# Antibody replacements at the loops of a DUF3828 protein

A loop tyrosine, able both to pack and to form hydrogen bonds, distinguished this site on the DUF3828 domain-containing protein from Enterobacteriaceae. The binder was an antibody Fv, with its heavy chain (HC) and light chain (LC) each numbered sequentially.

Target sequence: MAGHSDPIERAVKFNSWYVNQINKDIFPITDGNEIDKYVTASTMKKLRHAQDPRYADEEFYEADIFLKAQYVGDDWPQNVTAIAGDTDPVCVNVYIAFGKKKDHIVIDCMVKEDNLWKVQSVSAVEFSRNLTIPN

Starting design: VH: EVQLVESGGGLVQPDGSLRLSCAVSGYIVTSEDFMNWIRQAPGKGLEWVASVFDGGDEAYNPSVKGRITISRDDSKNTFYLQMNSLRAEDTAVYYCARQEVEDSGSFIAVWGQGTLVTVSS VL: DIQLTQSPSSLSASVGDRVTITCRASQSVSKNFLIYFNWYQQKPGKAPKLLIYAEDRLDSGVPSRFSGSGSGTDFTLTISSLQPEDFATYYCQQIYFNKSTFGQGTKVEIK

Folding the sequences together gives this model.
């Protein structure tokens, strides 16, 4: 089975790639288009619109949309793990934990676009004290 | 009003160790502040050293990783910088610095007065 | 690695002059996405002091003669009419996902 045909494997691959890009000072939303392999076109259109200075005052993200955090923990790039999954009528939901403690968890809504599993949206499992993270 | 007071600086031999402290006072209690150590070598610019976040997550400048450890003790309202295997290039004034995070910005809002660390050769 | 390059490294100016300092970031700033840009002032023997955060917003109590502009990778600090208390060193800063980088500084000296 090819790796991109499994939504769990794709979600892990995306999050591992994404957090490691951030750690290397590469911001995937603005730096190139490699993220388009992992994230749906509709989501990328929204995020690139929010990046545009003409619309900067219309949309703010108080945490990174994919990591649901204002920082990257030092041990996150080496510790990205799928810990659970479920399915609803829209998504295959994959629960991704960051760090050795596995206490920072996001939920990737995976959908199939052009025969590839891609991230449509990301929800937080729990709130940090100063962050409001959409479920 | 918030004040940050660093202590523990001084003269140390190469390959030696030193622990800096940052006592926080006047602080309105939140556990969401990001605390930083930022250093400045004599006659040079500012260099970020380390940060500690709510929940104990840490980040380090690669130049000091493995030699320097940041920590917090919330019960004492104090932050620490443990410095090991010190080198001449670690000679600097070390500032404790409170980073604030808002919906439109993140910045160092409060700085301590600094404490001088001198690594003699 | 993220690098911030300030220009000039130093300048001499008279009271009343318009002063412009630039900073170029190797990684684009995006305040909507946790990539922030700030300016600080430091006088000899003192800790730095925040001047401008979020690229162009003055910190409380900072005189209106200070302004910030720019976006993406190129930023400017302007002092519209230099005052005696403005002779100092100025630093740009980028905060990128909790990692902080400072420019090398620009020293503004009396002519």
């Amino acid at each position: 089975m090819a790796g991109h045909s499994d939504p769990i494997e794709r979600a892990v691959k995306f999050n591992s790639w994404y957090v490691n890009q951030i750690n290397k000072d590469i911001f995937p939303i603005t730096d190139g288009n490699e993220i388009d392999k992992y994230v749906t076109a509709s989501t990328m259109k929204k995020l690139r619109h929010a990046q545009d200075p003409r619309y900067a005052d219309e949309e703010f993200y108080e945490a990174d949309i994919f990591l649901k955090a204002q920082y990257v923990g030092d041990d996150w790039p080496q510790n990205v793990t799928a810990i659970a999954g479920d399915t609803d009528p829209v998504c295959v939901n994959v629960y991704i934990a960051f760090g050795k403690k596995k206490d920072h968890i996001v939920i990737d809504c995976m959908v199939k676009e052009d025969n590839l599993w891609k991230v449509q949206s990301v929800s937080a499992v729990e709130f940090s004290r100063n962050l409001t993270i959409p479920n | 009003e918030v004040q940050l007071v660093e202590s523990g600086g001084g003269l140390v031999q190469p390959d030696g160790s030193l622990r800096l402290s940052c006592a926080v006072s006047g602080y309105i209690v939140t556990s969401e502040d990001f605390m930083n150590w930022i250093r400045q070598a004599p006659g040079k610019g500012l260099e970020w050293v380390a940060s500690v976040f709510d929940g104990g997550d840490e980040a380090y400048n690669p130049s000091v990783k493995g030699r320097i450890t940041i920590s917090r003790d919330d019960s004492k309202n104090t932050f620490y910088l443990q410095m090991n295997s010190l080198r001449a290039e670690d000679t600097a004034v070390y500032y404790c610095a409170r980073q604030e995070v808002e919906d439109s910005g993140s910045f160092i809002a409060v700085w301590g007065q600094g404490t001088l660390v001198t690594v003699s050769s | 690695d993220i690098q911030l390059t300030q220009s000039p490294s130093s300048l001499s100016a008279s009271v009343g002059d318009r002063v412009t300092i630039t900073c170029r970031a190797s990684q684009s700033v995006s305040k909507n996405f946790l990539i922030y840009f700030n300016w600080y002032q430091q006088k000899p023997g003192k800790a730095p002091k925040l001047l401008i955060y979020a690229e162009d917003r003055l910190d409380s109590g900072v005189p209106s003669r200070f302004s910030g502009s720019g976006s993406g990778t190129d930023f400017t600090l302007t002092i519209s009419s230099l005052q005696p208390e403005d002779f100092a060193t100025y630093y740009c800063q980028q905060i990128y996902f909790n990692k902080s980088t400072f420019g090398q500084g620009t020293k503004v000296e009396i002519k």

That tyrosine, target Tyr71, initially lay against HC Phe53 and Asp57, while the LC loops covered target Ile22, Phe27 and the acidic stretch around Asp64. All structures and binding outcomes here were a computer model's predictions about the interface, and none was measured. Each step modified the incumbent, the best design up to that point.

## Step 1: HC Val101 to Leu, LC Leu34 to Phe

HC Val101 grazed target Gln70, while LC Leu34 rested against target Ala63, Asp64 and Gln70. The pair of replacements ranked far worse, and the antibody could not be placed reliably. Both added bulk near Gln70, suggesting crowding, though either could have been responsible.

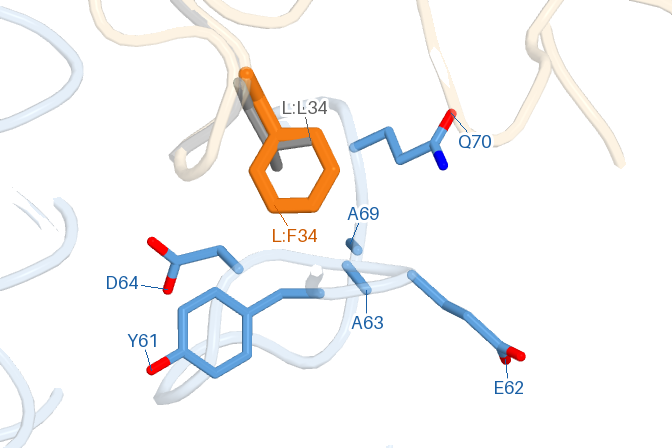
LC Leu34 to Phe, with the old side chain in gray, the new one in orange, and target residues including Ala63, Asp64 and Gln70 in blue. Only one of the repeated predictions is pictured each time, with dashes for its possible hydrogen bonds; only those that persist from model to model count as bonds in the text.

## Step 2: HC Ser31 to Asn

HC Ser31, in CDR-H1, had no lasting contact with the target. Asparagine left the ranking essentially unchanged and was not kept. It found no partner either, and the loss of packing between LC Asn32 and target Phe60 appeared to matter little.

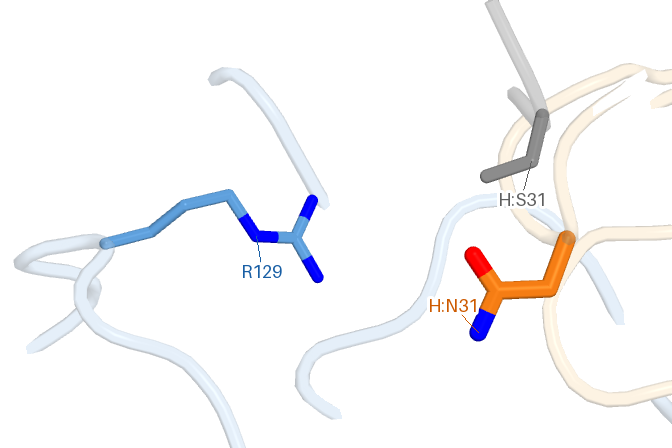
HC Ser31 to Asn, shown with target Arg129.

## Step 3: HC Glu32 to Trp, LC Phe97 to Asp

HC Glu32 lacked a consistent partner, whereas LC Phe97 lay against target Ile22, Phe27 and Asp64. These replacements were predicted to destabilize the complex severely, and no dependable arrangement emerged. A carboxylate would plausibly forfeit hydrophobic packing and repel Asp64, although the tryptophan may also have contributed.

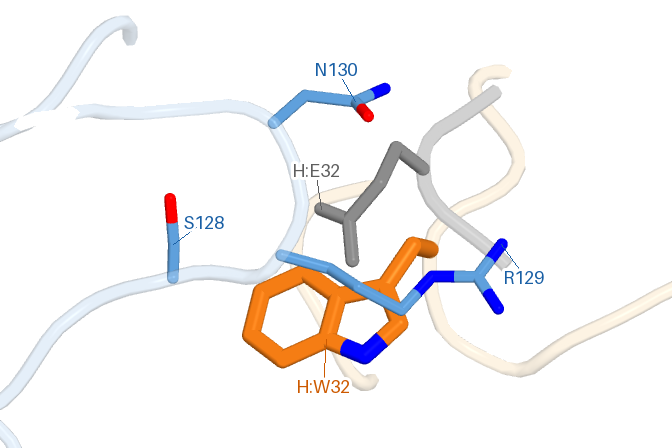
HC Glu32 to Trp, overlaid on the earlier design's pose, with target Ser128, Arg129 and Asn130.

## Step 4: HC Phe53 to Val

The ring of HC Phe53, in CDR-H2, met target Tyr71. Valine ranked worse and left the binding geometry uncertain. Its short, branched side chain probably could not reach far enough to cover the tyrosine.

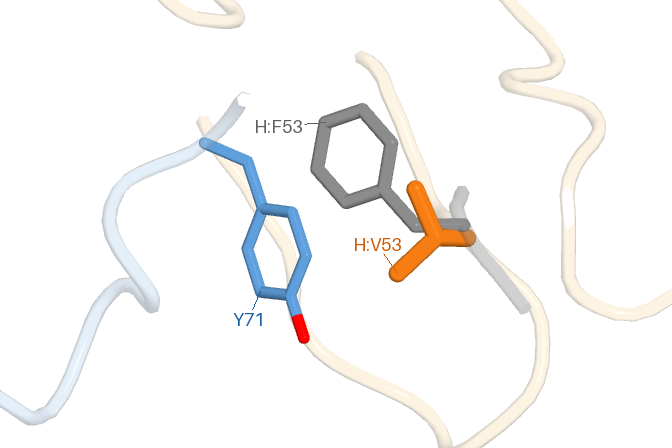
HC Phe53 to Val, beside target Tyr71.

## Step 5: HC Phe53 to Leu, LC Tyr96 to Trp

HC Phe53 touched target Tyr71. LC Tyr96, in CDR-L3, contacted target Ile22 and Asp25 and hydrogen-bonded to the backbone of Ile22 and Ile26. The variant ranked far worse than the incumbent. No trustworthy structure resulted, but the indole may have been too large for the tyrosine's place; this step alone could not separate the replacements.

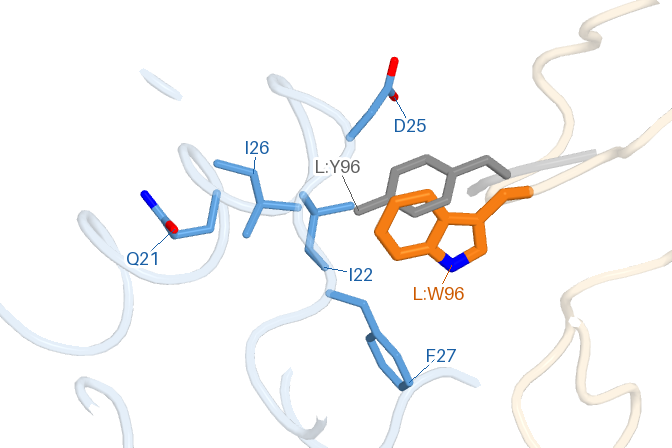
LC Tyr96 to Trp, with target Ile22, Asp25, Ile26 and Phe27.

## Step 6: HC Glu32 to Thr

HC Glu32, in CDR-H1, made no persistent target contact. Threonine ranked about level, so the incumbent stayed. The new residue was equally unengaged, and LC Asn32 again lost its packing against target Phe60. The charge at HC position 32 seemed unimportant.

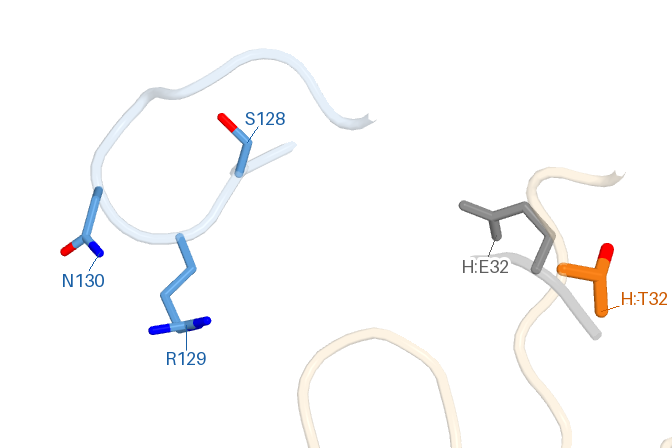
HC Glu32 to Thr, with target Ser128, Arg129 and Asn130.

## Step 7: HC Phe34 to Leu, LC Asn98 to Asp

Both original residues only brushed target Gln70 and Tyr71. A large destabilization was predicted, and the starting design remained the incumbent. With no reliable placement, contacts could not explain the result. Added negative charge near an acidic surface was one possible cause, and lost aromatic support for the HC loops another.

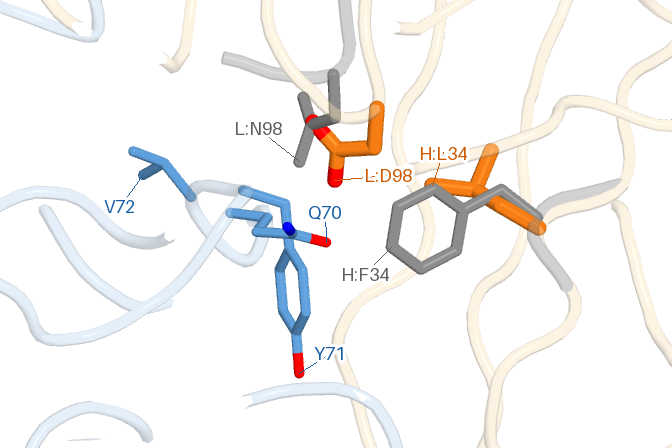
LC Asn98 to Asp and HC Phe34 to Leu, overlaid on the earlier design's pose, with target Gln70, Tyr71 and Val72.

## Step 8: HC Gly55 to Arg

HC Gly55, in CDR-H2, had no regular partner on the target. Arginine ranked better and was carried forward. Its backbone hydrogen-bonded to target Lys101 and its side chain to target His104. HC Asp54 also gained packing against target Tyr71, and HC Tyr60 against target Asp74.

This broader HC contact apparently outweighed losses across the interface, where LC Asn32 left target Phe60, LC Phe97 left target Phe27, and LC Tyr96 gave up its hydrogen bond to target Ile22.

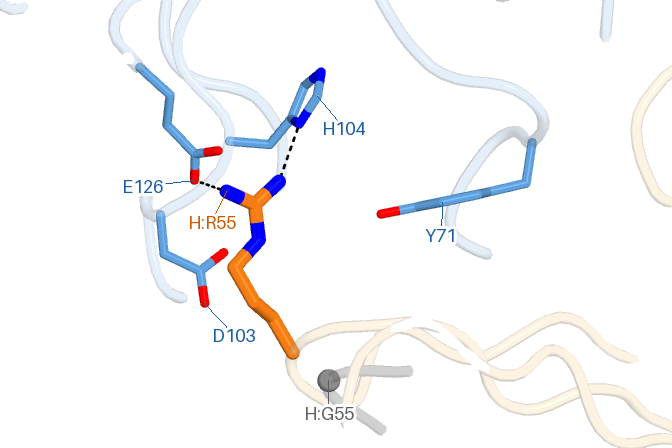
HC Gly55 to Arg, with target Tyr71, Asp103, His104 and Glu126.

## Step 9: LC Leu34 to Met

LC Leu34, in CDR-L1, sat against target Ala63, Asp64 and Gln70. Methionine was predicted to stabilize the complex and joined the incumbent. It kept the same partners, while LC Ile2 lost a backbone hydrogen bond to target Asp25, so the contacts did not account for the gain. A flexible, unbranched chain may simply have fitted more comfortably.

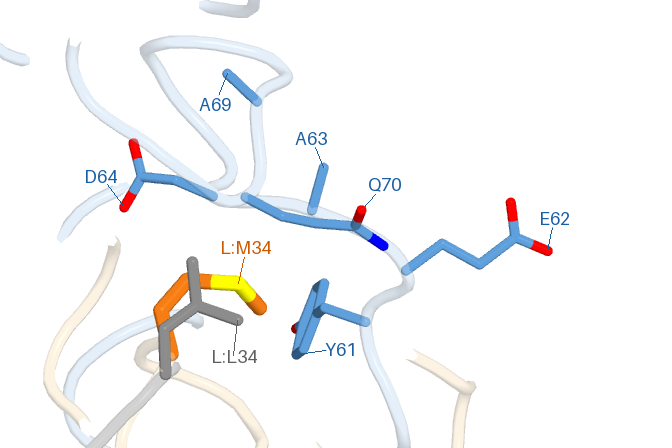
LC Leu34 to Met, with target Ala63, Asp64, Ala69 and Gln70.

## Step 10: HC Phe53 to Leu, HC Arg55 to Met

HC Phe53 lay against target Tyr71, and HC Arg55 now touched target Asp103 while retaining its backbone bond to target Lys101. The ranking hardly moved, and neither replacement was adopted.

Leucine still reached Tyr71, hinting that tryptophan had been the main difficulty in step 5. Methionine held no steady contact, and HC Tyr60 lost a backbone bond to target Asp74. New contacts, including a backbone bond from HC Asp54 to target Tyr71, may have compensated.

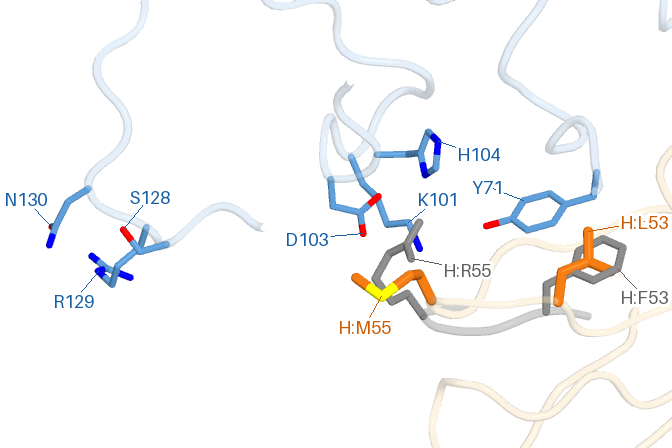
HC Arg55 to Met and HC Phe53 to Leu, with target Tyr71, Lys101, Asp103 and His104.

## Step 11: LC Asn98 to Tyr

In the incumbent, LC Asn98 pressed against target Tyr71 and hydrogen-bonded to the backbone of target Val72. Tyrosine ranked far worse, yielding no convincing model of the complex. A position so close to the target backbone probably lacked room for a ring.

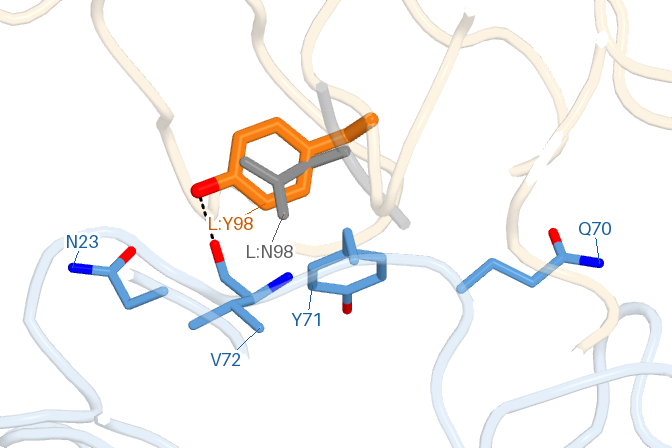
LC Asn98 to Tyr, with target Asn23, Gln70, Tyr71 and Val72.

## Step 12: HC Asp54 to Pro, LC Tyr96 to Phe

HC Asp54 by now only skimmed target Tyr71. LC Tyr96 contacted target Ile22, Asp25 and Phe27 and bonded to the Ile26 backbone. Together the replacements ranked better, and both were kept.

Proline packed against Tyr71 and hydrogen-bonded to it through the backbone. Phenylalanine retained the tyrosine's neighbors, trading the Ile26 bond for packing. LC Phe97 regained target Phe27, although it and LC Asn98 lost their packing against target Tyr71. A stiffer CDR-H2 or a better nonpolar fit in CDR-L3 could have explained the gain.

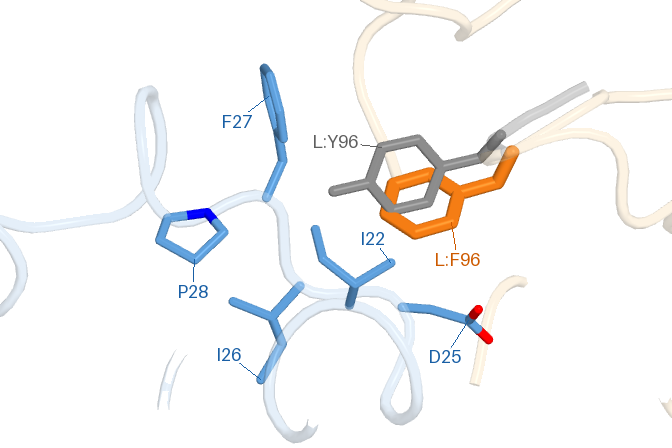
LC Tyr96 to Phe, with target Ile22, Asp25, Ile26 and Phe27.

## Step 13: HC Asp57 to Met, LC Met34 to Tyr

HC Asp57 packed and hydrogen-bonded with target Tyr71 and Trp76, despite the nearby negative charges of target Asp75 and Asp103. LC Met34 touched target Ala63, Ala69 and Gln70. The combination was predicted to destabilize the complex greatly, and its geometry was unresolved. Lost hydrogen bonds may have outweighed any relief of repulsion, or a ring at LC position 34 may have caused crowding, consistent with step 1.

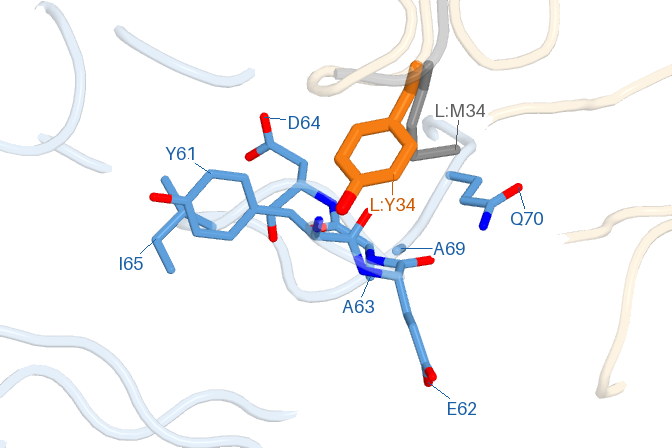
LC Met34 to Tyr, with target Ala63, Asp64, Ala69 and Gln70.

## Step 14: LC Phe97 to Tyr, LC Asn98 to Ser

LC Phe97 rested against target Ile22, Phe27 and Asp64, and LC Asn98 now bonded to the backbone of target Gln70. This variant ranked better and became the incumbent.

Tyrosine preserved the packing and added a hydrogen bond to Asp64, while serine kept the Gln70 bond and touched target Tyr71. Among other shifts, LC Lys31 formed a salt bridge with target Asp57, and HC Asp57 lost its hydrogen bond to target Tyr71. Both the added ring hydroxyl and the compact serine plausibly helped, but neither was tested alone.

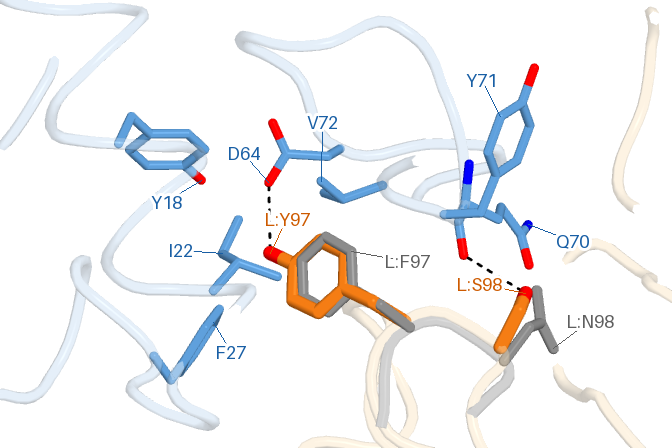
LC Phe97 to Tyr and LC Asn98 to Ser, with target Ile22, Phe27, Asp64, Gln70 and Tyr71.

## The combined replacements

The best design came from step 14 and ranked far better than the start. It carried HC Asp54 to Pro and Gly55 to Arg, with LC Leu34 to Met, Tyr96 to Phe, Phe97 to Tyr and Asn98 to Ser.

Final design: VH: EVQLVESGGGLVQPDGSLRLSCAVSGYIVTSEDFMNWIRQAPGKGLEWVASVFPRGDEAYNPSVKGRITISRDDSKNTFYLQMNSLRAEDTAVYYCARQEVEDSGSFIAVWGQGTLVTVSS VL: DIQLTQSPSSLSASVGDRVTITCRASQSVSKNFMIYFNWYQQKPGKAPKLLIYAEDRLDSGVPSRFSGSGSGTDFTLTISSLQPEDFATYYCQQIFYSKSTFGQGTKVEIK

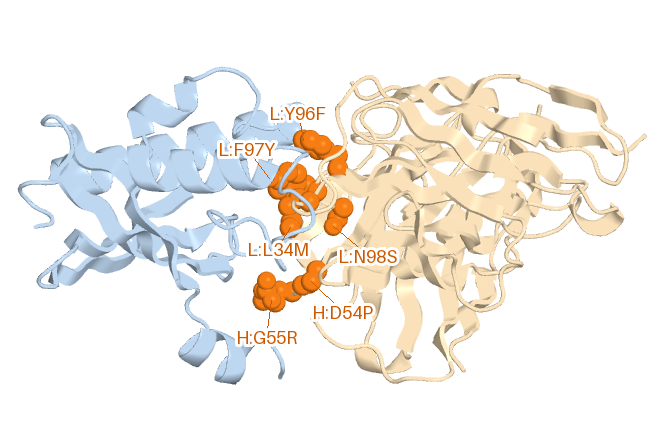
The whole final complex, with the target in pale blue, the binder in pale orange, and side chains differing from the start as orange spheres.

## What the predictions favored

The predictions favored enclosing target Tyr71 with CDR-H2: a sizable hydrophobic residue at HC 53, alongside HC Pro54, Arg55 and Asp57, the last also bonding to target Trp76. Arginine helped on its own, although its partners shifted and a paired variant without it ranked level.

Around target Ile22 and Phe27, the preferred design used aromatic rings at LC 33, 96 and 97, with a hydroxyl at 97 for target Asp64. Near target Gln70, it used flexible methionine at LC 34 and a small, neutral, polar residue at LC 98. The single replacements at HC 31 and 32 offered nothing.

The clearest choices to avoid were valine at HC 53 and tyrosine at LC 98. Rings at LC 34, tryptophan at LC 96 and aspartate at LC 97 or 98 also looked unfavorable, though each was tried only alongside another replacement.